Minibinder mutations against a Schistosoma haematobium protein

The binder covers an exposed strand edge, and the loops around it, on the interleukin-4 inducing immunoglobulin-binding domain-containing protein of Schistosoma haematobium. The binder is an 80-residue miniprotein. All structures and effects on binding described here come from computed models of the complex, and none is measured.

Target sequence: MSANSMFLIALLSYTLINHLVSCKYYVRLHNGTNGASTEVNKSVGSLSPPWIPGSVCVPLIHDSKGQPPYWRLYEDVNYSGKDTAIGHGACIDDFMKSGLRRISSIQKCVYKKNETV

Starting binder: GKEEKKYYLQVFNKNGRIIFFLELEITREEALEIFRKEFEFYTGEPLPKDFSEDFNFPSKKLEKKGYTFEIGEKPLFLQQ

Folding the sequences together gives this model.
Amino acid sequence: MSANSMFLIALLSYTLINHLVSCKYYVRLHNGTNGASTEVNKSVGSLSPPWIPGSVCVPLIHDSKGQPPYWRLYEDVNYSGKDTAIGHGACIDDFMKSGLRRISSIQKCVYKKNETV
Amino acid sequence: GKEEKKYYLQVFNKNGRIIFFLELEITREEALEIFRKEFEFYTGEPLPKDFSEDFNFPSKKLEKKGYTFEIGEKPLFLQQ
């Protein structure tokens, strides 16, 4: 087997592994009504510059296994300051209703099972 | 009330899985309006008129067509 074939196989394996570990769960931040969007699929401790979207959505994944995550959006870096949360199937259609002036960090969160009042 | 508070809304399907979650800093009236819209979306029926009249507890639940709808001020099962 040639070195080029081994290299290509390794690259294909690497890309397949990365594709398989790509989260299908994300929060999408929209720039205005029809502007560009950015998808965040993991916790981000610092958004530089801070993001000020028009709207924020988490898509409904109909065929997901297990419980999808929710997302906590923070005004300050490192999951600090004023925050709000958005989860599977929801949109903040006007970011000003979030109570935040900006997003500087985003935390991927899990629901606690069986925690009650 | 006209005071803005941190409200949450959530919907569970018949298997107990959360299919909608939202936390906002809004008035009680705004939170109830979002709740009404989600209830009508999932059930196809209007929210009962008396639902908002006794909402004085930390949370309130409504079950319809296999869904469980919850609105409140403190989402007690969520974690940071």
């Amino acid at each position: 087997m040639s070195a080029n074939s081994m290299f290509l196989i390794a690259l294909l394996s690497y890309t397949l592994i990365n594709h398989l570990v790509s989260c299908k769960y994300y929060v999408r931040l929209h720039n205005g009504t029809n502007g560009a969007s950015t998808e965040v699929n993991k916790s981000v401790g610092s958004l530089s510059p801070p993001w000020i979207p028009g709207s924020v959505c988490v898509p409904l994944i109909h065929d997901s296994k297990g419980q999808p995550p929710y997302w906590r959006l923070y005004e300050d870096v490192n999951y600090s300051g004023k925050d709000t949360a958005i989860g599977h199937g929801a949109c903040i259609d006007d970011f000003m209703k979030s109570g935040l002036r900006r997003i500087s960090s985003i935390q991927k969160c899990v629901y606690k099972k069986n925690e009650t009042v | 009330g006209k005071e803005e508070k941190k409200y949450y809304l959530q919907v569970f399907n018949k298997n107990g899985r959360i299919i909608f979650f939202l936390e906002l800093e809004i008035t009680r009236e705004e939170a109830l309006e979002i709740f009404r819209k989600e209830f009508e979306f999932y059930t196809g029926e209007p929210l009962p008129k008396d639902f908002s009249e006794d909402f004085n507890f930390p949370s309130k639940k409504l079950e319809k067509k296999g869904y469980t709808f919850e609105i409140g001020e403190k989402p007690l099962f969520l974690q940071q």

The binder's second strand runs along target residues 84 to 88, making backbone hydrogen bonds through binder F20, F21 and E23. Its side chains meet a nonpolar patch around target I86, A90 and I92, the aromatic target residues Y70 and Y111, and a charged cluster of target R72, K82 and D83. Mutations are always in the binder. Each mutant is built on and compared with the running best, initially the starting binder.

The first mutant combines E23→F, E25→N and L76→D. Binder E23 forms a salt bridge with target R72, lies near target D83 and packs on target A85. Binder E25 pairs with target K82, and the loop residue L76 has no stable contact. The combination is predicted to be strongly deleterious, and no reliable bound arrangement emerges. Losing two salt bridges is a plausible cause, though the mutations cannot be separated.

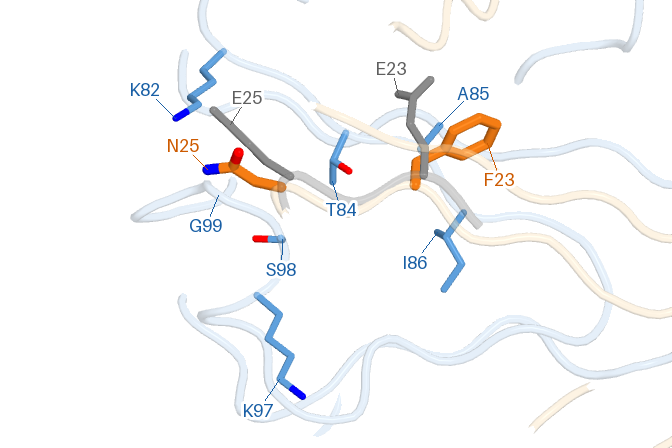
E23→F and E25→N laid onto the earlier pose near target K82, T84 and A85, with old side chains gray, new ones orange and target residues blue. Dashes in these pictures mark polar contacts in a single prediction; the discussion ignores those that don't recur across predictions.

E23→L changes only the strand glutamate that pairs with target R72. It is predicted to be deleterious, leaving the binder's placement uncertain. Leucine suits a strand but carries no charge, which suggests that nonpolar packing cannot replace the salt bridge.

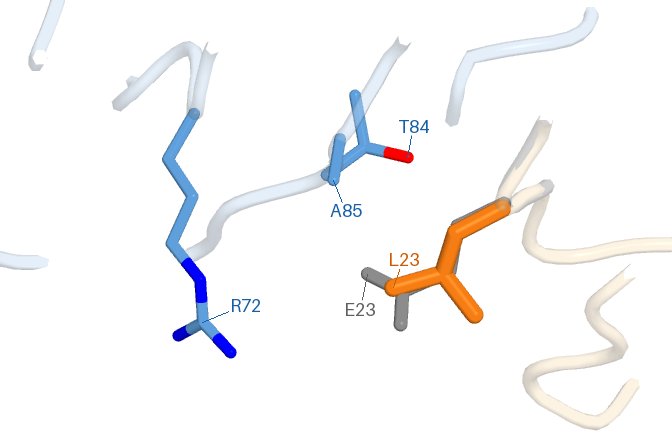
E23→L beside target R72, T84 and A85.

The next mutant carries F20→V, E23→S and F77→Y. Binder F20 packs on target G89 and A90, E23 pairs with target R72, and the loop residue F77 only grazes target K112. The set is predicted to be strongly deleterious, with no dependable model of the complex. Serine cannot make the salt bridge and valine covers less surface than phenylalanine, so either could contribute.

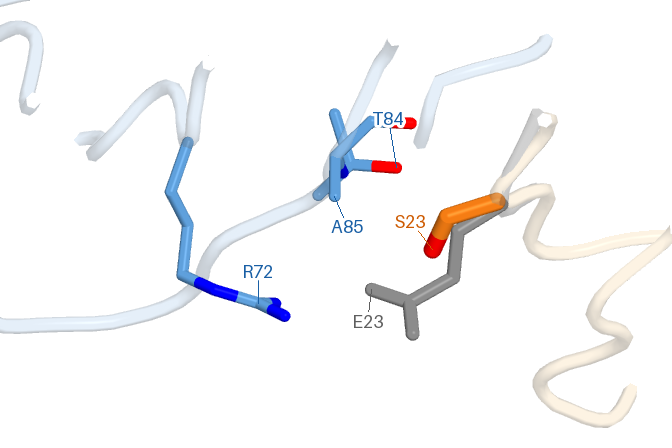
E23→S laid onto the earlier pose, with target R72, T84 and A85.

K6→E, R17→T and E23→Q alter three charged residues. Binder K6, on the first strand, forms a salt bridge with target D83 while lying near target R72. Binder R17, in a loop, hydrogen-bonds to the backbone of target S64, and E23 pairs with target R72. Together they are predicted to be strongly deleterious, and the docking becomes uncertain. Glutamine keeps glutamate's shape without its charge, and E6 would face an acid, so two salt bridges are probably lost.

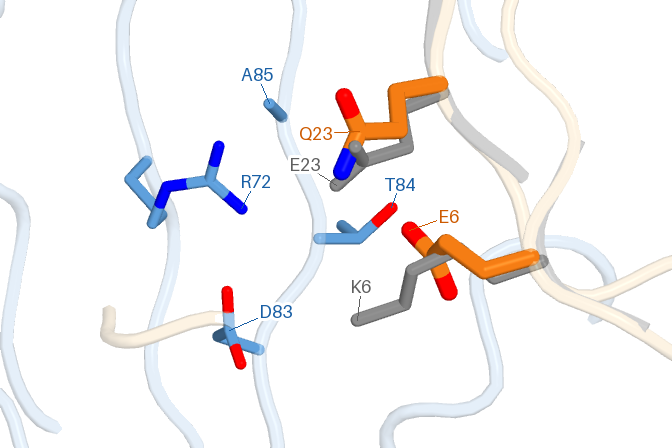
E23→Q and K6→E laid onto the earlier pose near target R72 and D83.

E23→N is paired with F77→Y, changing the partner of target R72 and the ring that brushes target K112. This mutant is predicted to be strongly deleterious and has no well-defined pose. A short, neutral asparagine is probably a poor partner for arginine, although the tyrosine may share the blame.

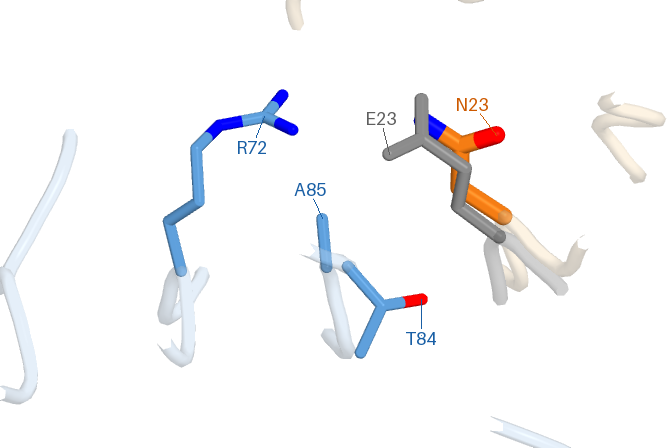
E23→N laid onto the earlier pose, with target R72, T84 and A85.

Q80→P replaces the binder's C-terminal residue, which lightly touches target Y70. The mutation is predicted to be beneficial and joins the running best. P80 only grazes target Q107 and C109, but elsewhere binder I19 now packs on target L60, and binder F77 on target K113. Proline may restrict the tail in a useful way, since its own contacts explain little.

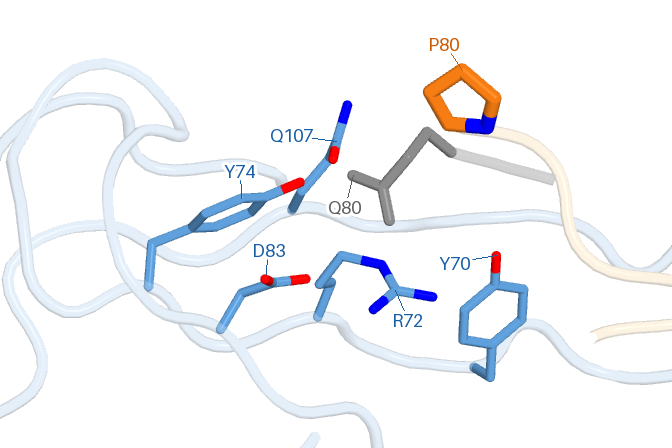
Q80→P with target Y70, R72, Y74 and Q107.

R17→E comes with L24→A. Binder R17 now hydrogen-bonds to target S64 and G66, while the strand residue L24 packs on target I92 and S98. The pair is predicted to be strongly deleterious, with no convincing placement. Alanine would leave part of the nonpolar patch uncovered, and the charge reversal may add to the cost.

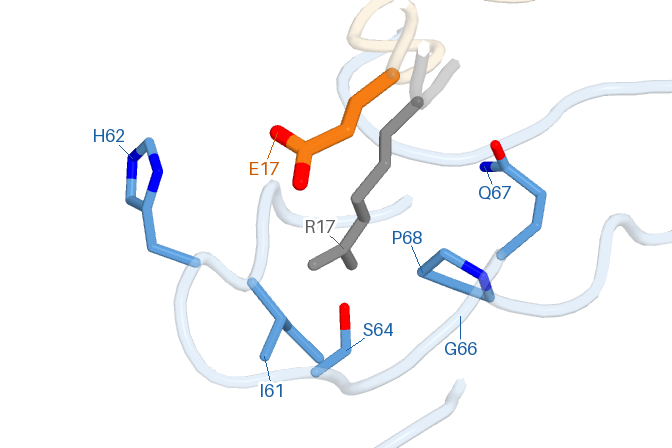
R17→E near target S64, G66 and Q67.

I18→V, F21→Y and E25→D are all chemically conservative. Binder I18, in the loop before the second strand, packs on target Q67 and Y111. Binder F21 sits among target Y70, A85, I86, G87 and Y111, and E25 pairs with target K82. The trio is predicted to be strongly deleterious, and the complex cannot be modelled with confidence. The site around F21 may have no room for a hydroxyl, or the two shorter side chains may fall short of their partners.

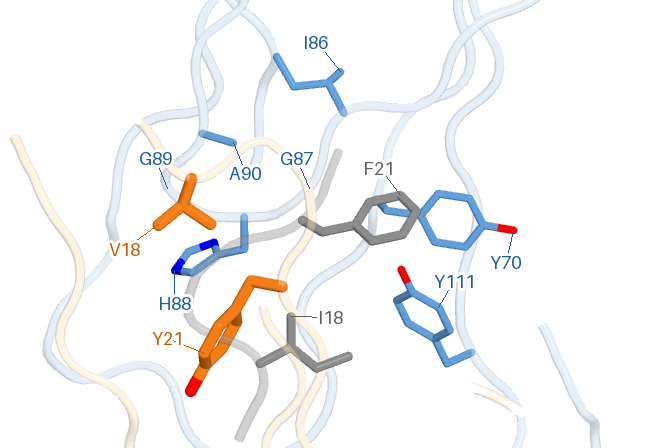
F21→Y and I18→V near target Y70, I86, G87 and Y111.

L24→M and L78→M exchange two leucines, one on target I92 and S98 and the other, in the binder's tail, on target Y70 and Y111. The double mutant is predicted to be strongly deleterious and yields no reliable pose. Methionine is nonpolar too, so leucine's branched shape may matter at one or both sites.

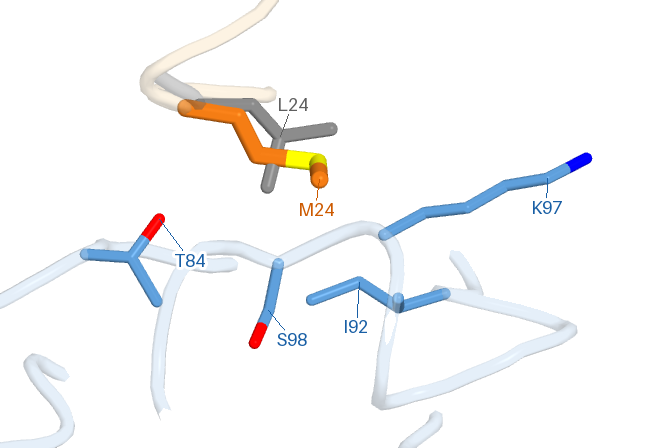
L24→M laid onto the earlier pose, with target T84, I92 and S98.

Another mutant joins K6→A, I18→T and L76→M. Binder K6 pairs with target D83, I18 rests on target Q67 and Y111, and L76 just brushes target K112. These mutations are predicted to be strongly deleterious, leaving the binding mode unresolved. Likely costs are the missing salt bridge and a smaller, more polar side chain against the tyrosine.

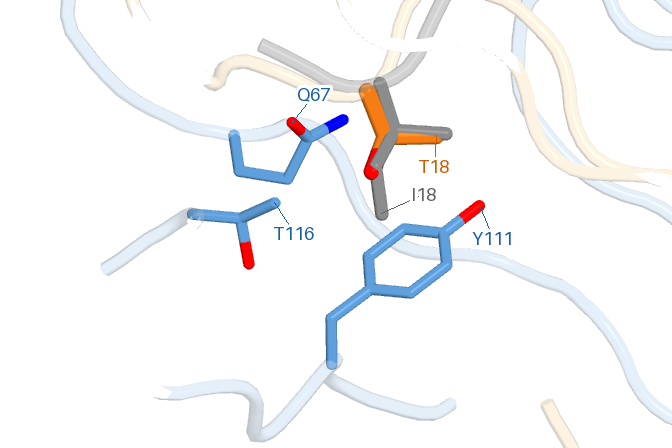
I18→T laid onto the earlier pose near target Q67 and Y111.

R17→I and L78→E replace the arginine that hydrogen-bonds to target S64 and G66 and the leucine that packs on target Y70 and Y111. The pair is predicted to be beneficial, and both mutations are carried forward. I17 packs on target G66 and Q67, while E78 makes only a glancing contact with target E115. Nonpolar contact may suit this target loop, but neither mutation is tested alone. The old side-chain contacts at both positions appear dispensable.

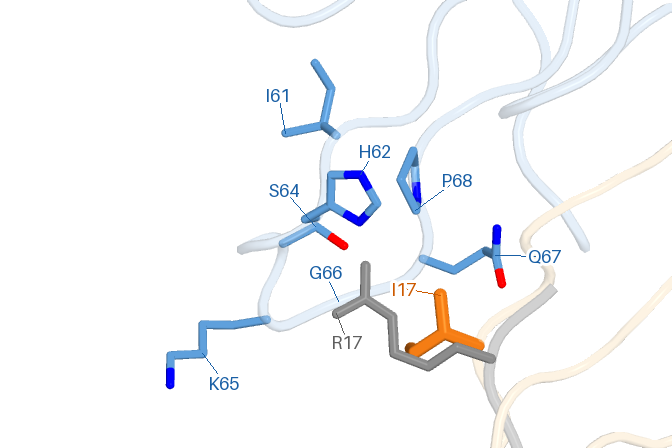
R17→I beside target S64, G66 and Q67.

I18→Y and E23→G change the isoleucine on target Q67 and Y111 and the glutamate paired with target R72. This mutant is predicted to be strongly deleterious, with no settled position on the target. Glycine removes the salt bridge and tends to loosen strands, and the tyrosine may crowd its neighbors.

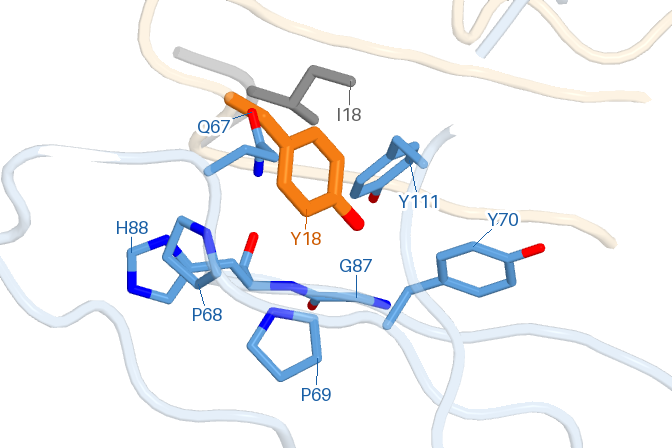
I18→Y laid onto the earlier pose near target Q67, Y70 and Y111.

E23→K reverses the charge that pairs with target R72 and lies near target D83. On its own it is predicted to be strongly deleterious. K23 keeps the backbone hydrogen bonds and forms a salt bridge with target D83, but it sits close to the like charge of target R72. The binder shifts, and its K6 loses the bridge to target D83. The new ion pair thus seems only to displace an existing one while adding repulsion.

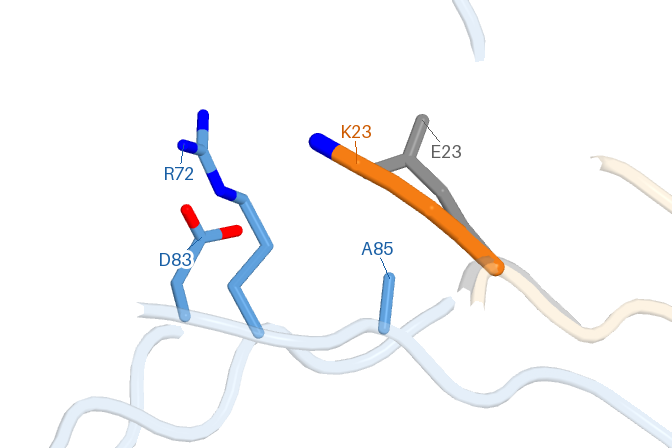
E23→K with target R72, D83 and A85.

I17→N and E23→S put small polar residues in place of the contact with target G66 and Q67 and the salt bridge to target R72. The combination is predicted to be strongly deleterious, and no trustworthy pose is found. The lost glutamate is a likely contributor, so little can be inferred about position 17.

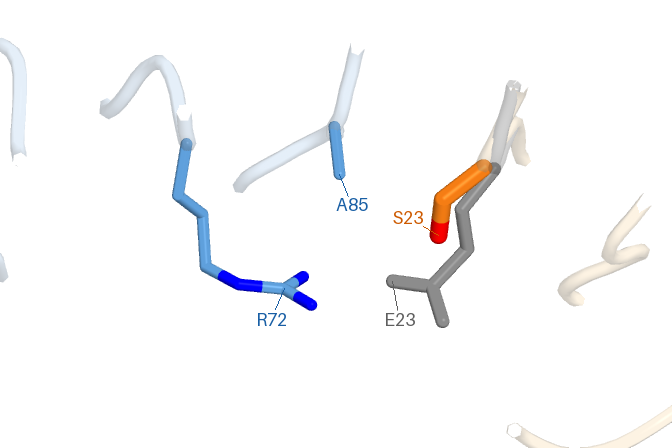
E23→S laid onto the earlier pose, with target R72 and A85.

E23→Y places an aromatic ring where the glutamate meets target R72 and A85. It is predicted to be deleterious. Y23 retains the backbone hydrogen bonds to target T84 and A85 and still packs on A85, but the salt bridge is gone. With the strand pairing intact, this points to the charge itself as valuable.

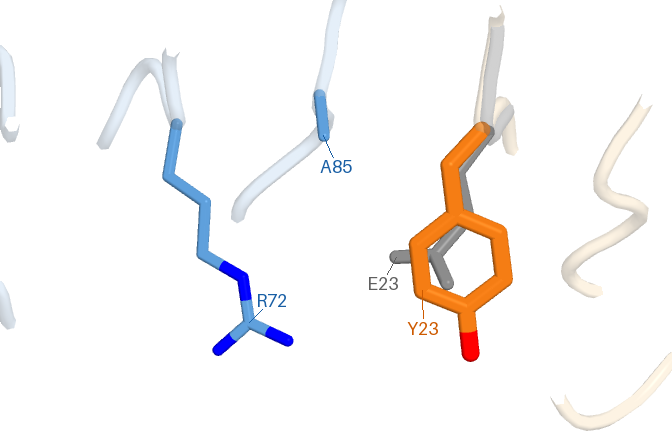
E23→Y beside target R72 and A85.

Q10→L, F20→Y and E25→I are made together. Binder Q10, on the first strand, grazes target V117, and F20 packs on target A90. Binder E25 by now only lightly touches target K82 and S98. The set is predicted to be beneficial and becomes the running best. L10 has no stable contact, and Y20 keeps the contacts of phenylalanine. I25 packs on target K82 and T84 and adds a backbone hydrogen bond to target S98, while binder I17 and I19 lose their packing. A strand-favoring isoleucine extending the interface is a plausible explanation, but no mutant isolates it.

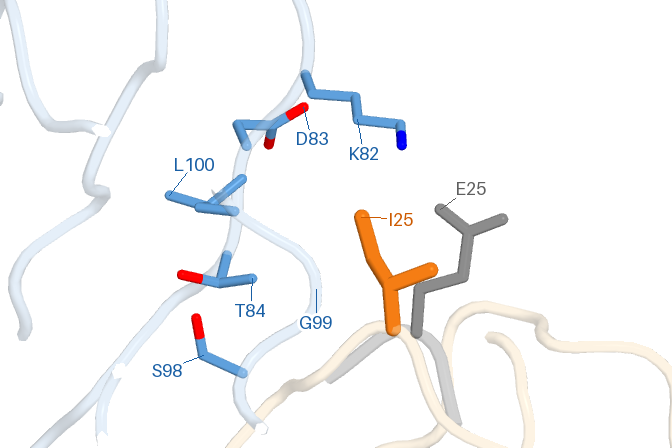
E25→I with target K82, T84 and S98.

I26→K changes the next strand residue, which makes slight contact with target K97. The mutation is predicted to be strongly deleterious. K26 packs on target K97, but the binder moves and its L24 loses contact with target T84, I92 and S98. Placing lysine beside lysine, or removing an isoleucine that supports the strand, may disturb this end of the interface.

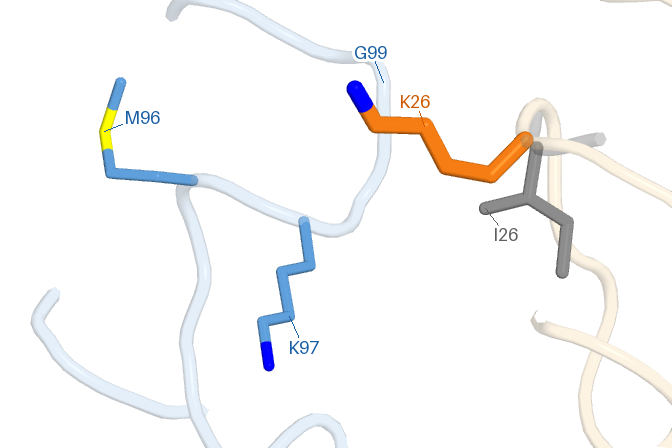
I26→K near target M96, K97 and G99.

F21→I and E23→D shrink the ring that lies against target Y70 and Y111 and the acid that reaches target R72. The pair is predicted to be strongly deleterious, without a credible bound model. Aspartate keeps the charge but may be too short, and isoleucine may underfill the aromatic site. Either could account for the result.

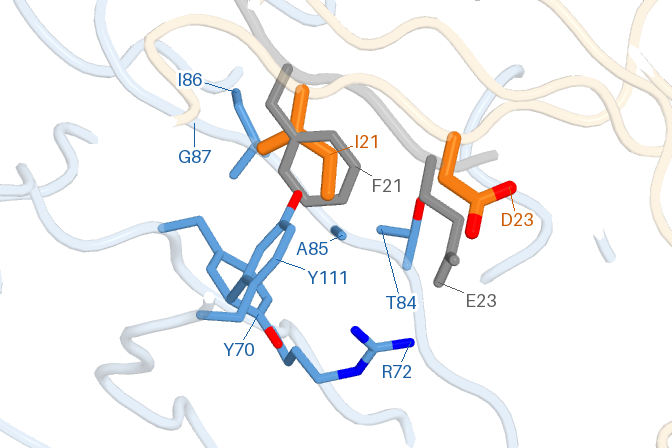
F21→I and E23→D with target Y70, R72, A85 and Y111.

L76→I alters a loop residue with no stable target contact. It is predicted to be neutral and is not kept. I76 also stays clear of the target, which probably explains the small effect. Binder I18 gains a backbone hydrogen bond to target H88 and binder I19 regains its packing on target L60, without apparent benefit.

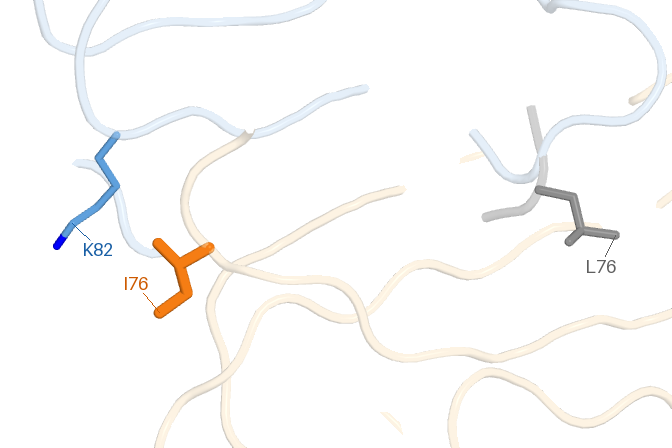
L76→I near target K82, with the old binder laid onto the new pose.

The best design overall carries Q10→L, R17→I, F20→Y, E25→I, L78→E and Q80→P. Its interface is modelled with confidence, and it is predicted to be a large improvement on the starting binder.

Final binder: GKEEKKYYLLVFNKNGIIIYFLELIITREEALEIFRKEFEFYTGEPLPKDFSEDFNFPSKKLEKKGYTFEIGEKPLFEQP

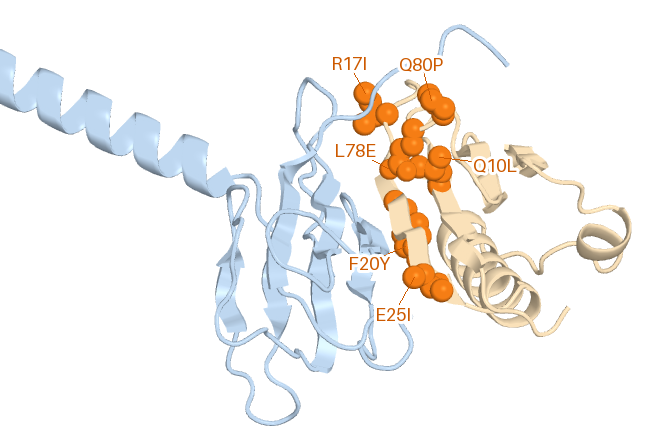
The whole final complex, with the target pale blue, the binder pale orange and side chains that differ from the start as orange spheres.

The predictions favor a binder strand that hydrogen-bonds along the backbone of target A85, G87 and H88 and continues to target S98. The clearest side-chain preference is glutamate at binder position 23, facing target R72, ideally with binder K6 paired to target D83. Leucine, tyrosine and lysine at position 23 are each predicted to be deleterious alone, as is every combination that replaces the glutamate.

Around that pair, the models favor nonpolar packing: binder I18 on target Q67 and Y111, F21 against target Y70 and Y111, an aromatic ring at position 20 on target A90, L22 and L24 over target I92, and I25 on target K82 and T84. Support for these is less direct, since L22 is never mutated and the others change only in combinations. The predictions argue against positive charge at binder positions 23 and 26 and, more tentatively, against reshaping I18, F21 or L24. The binder's tail appears more tolerant, accommodating I76, E78 and P80.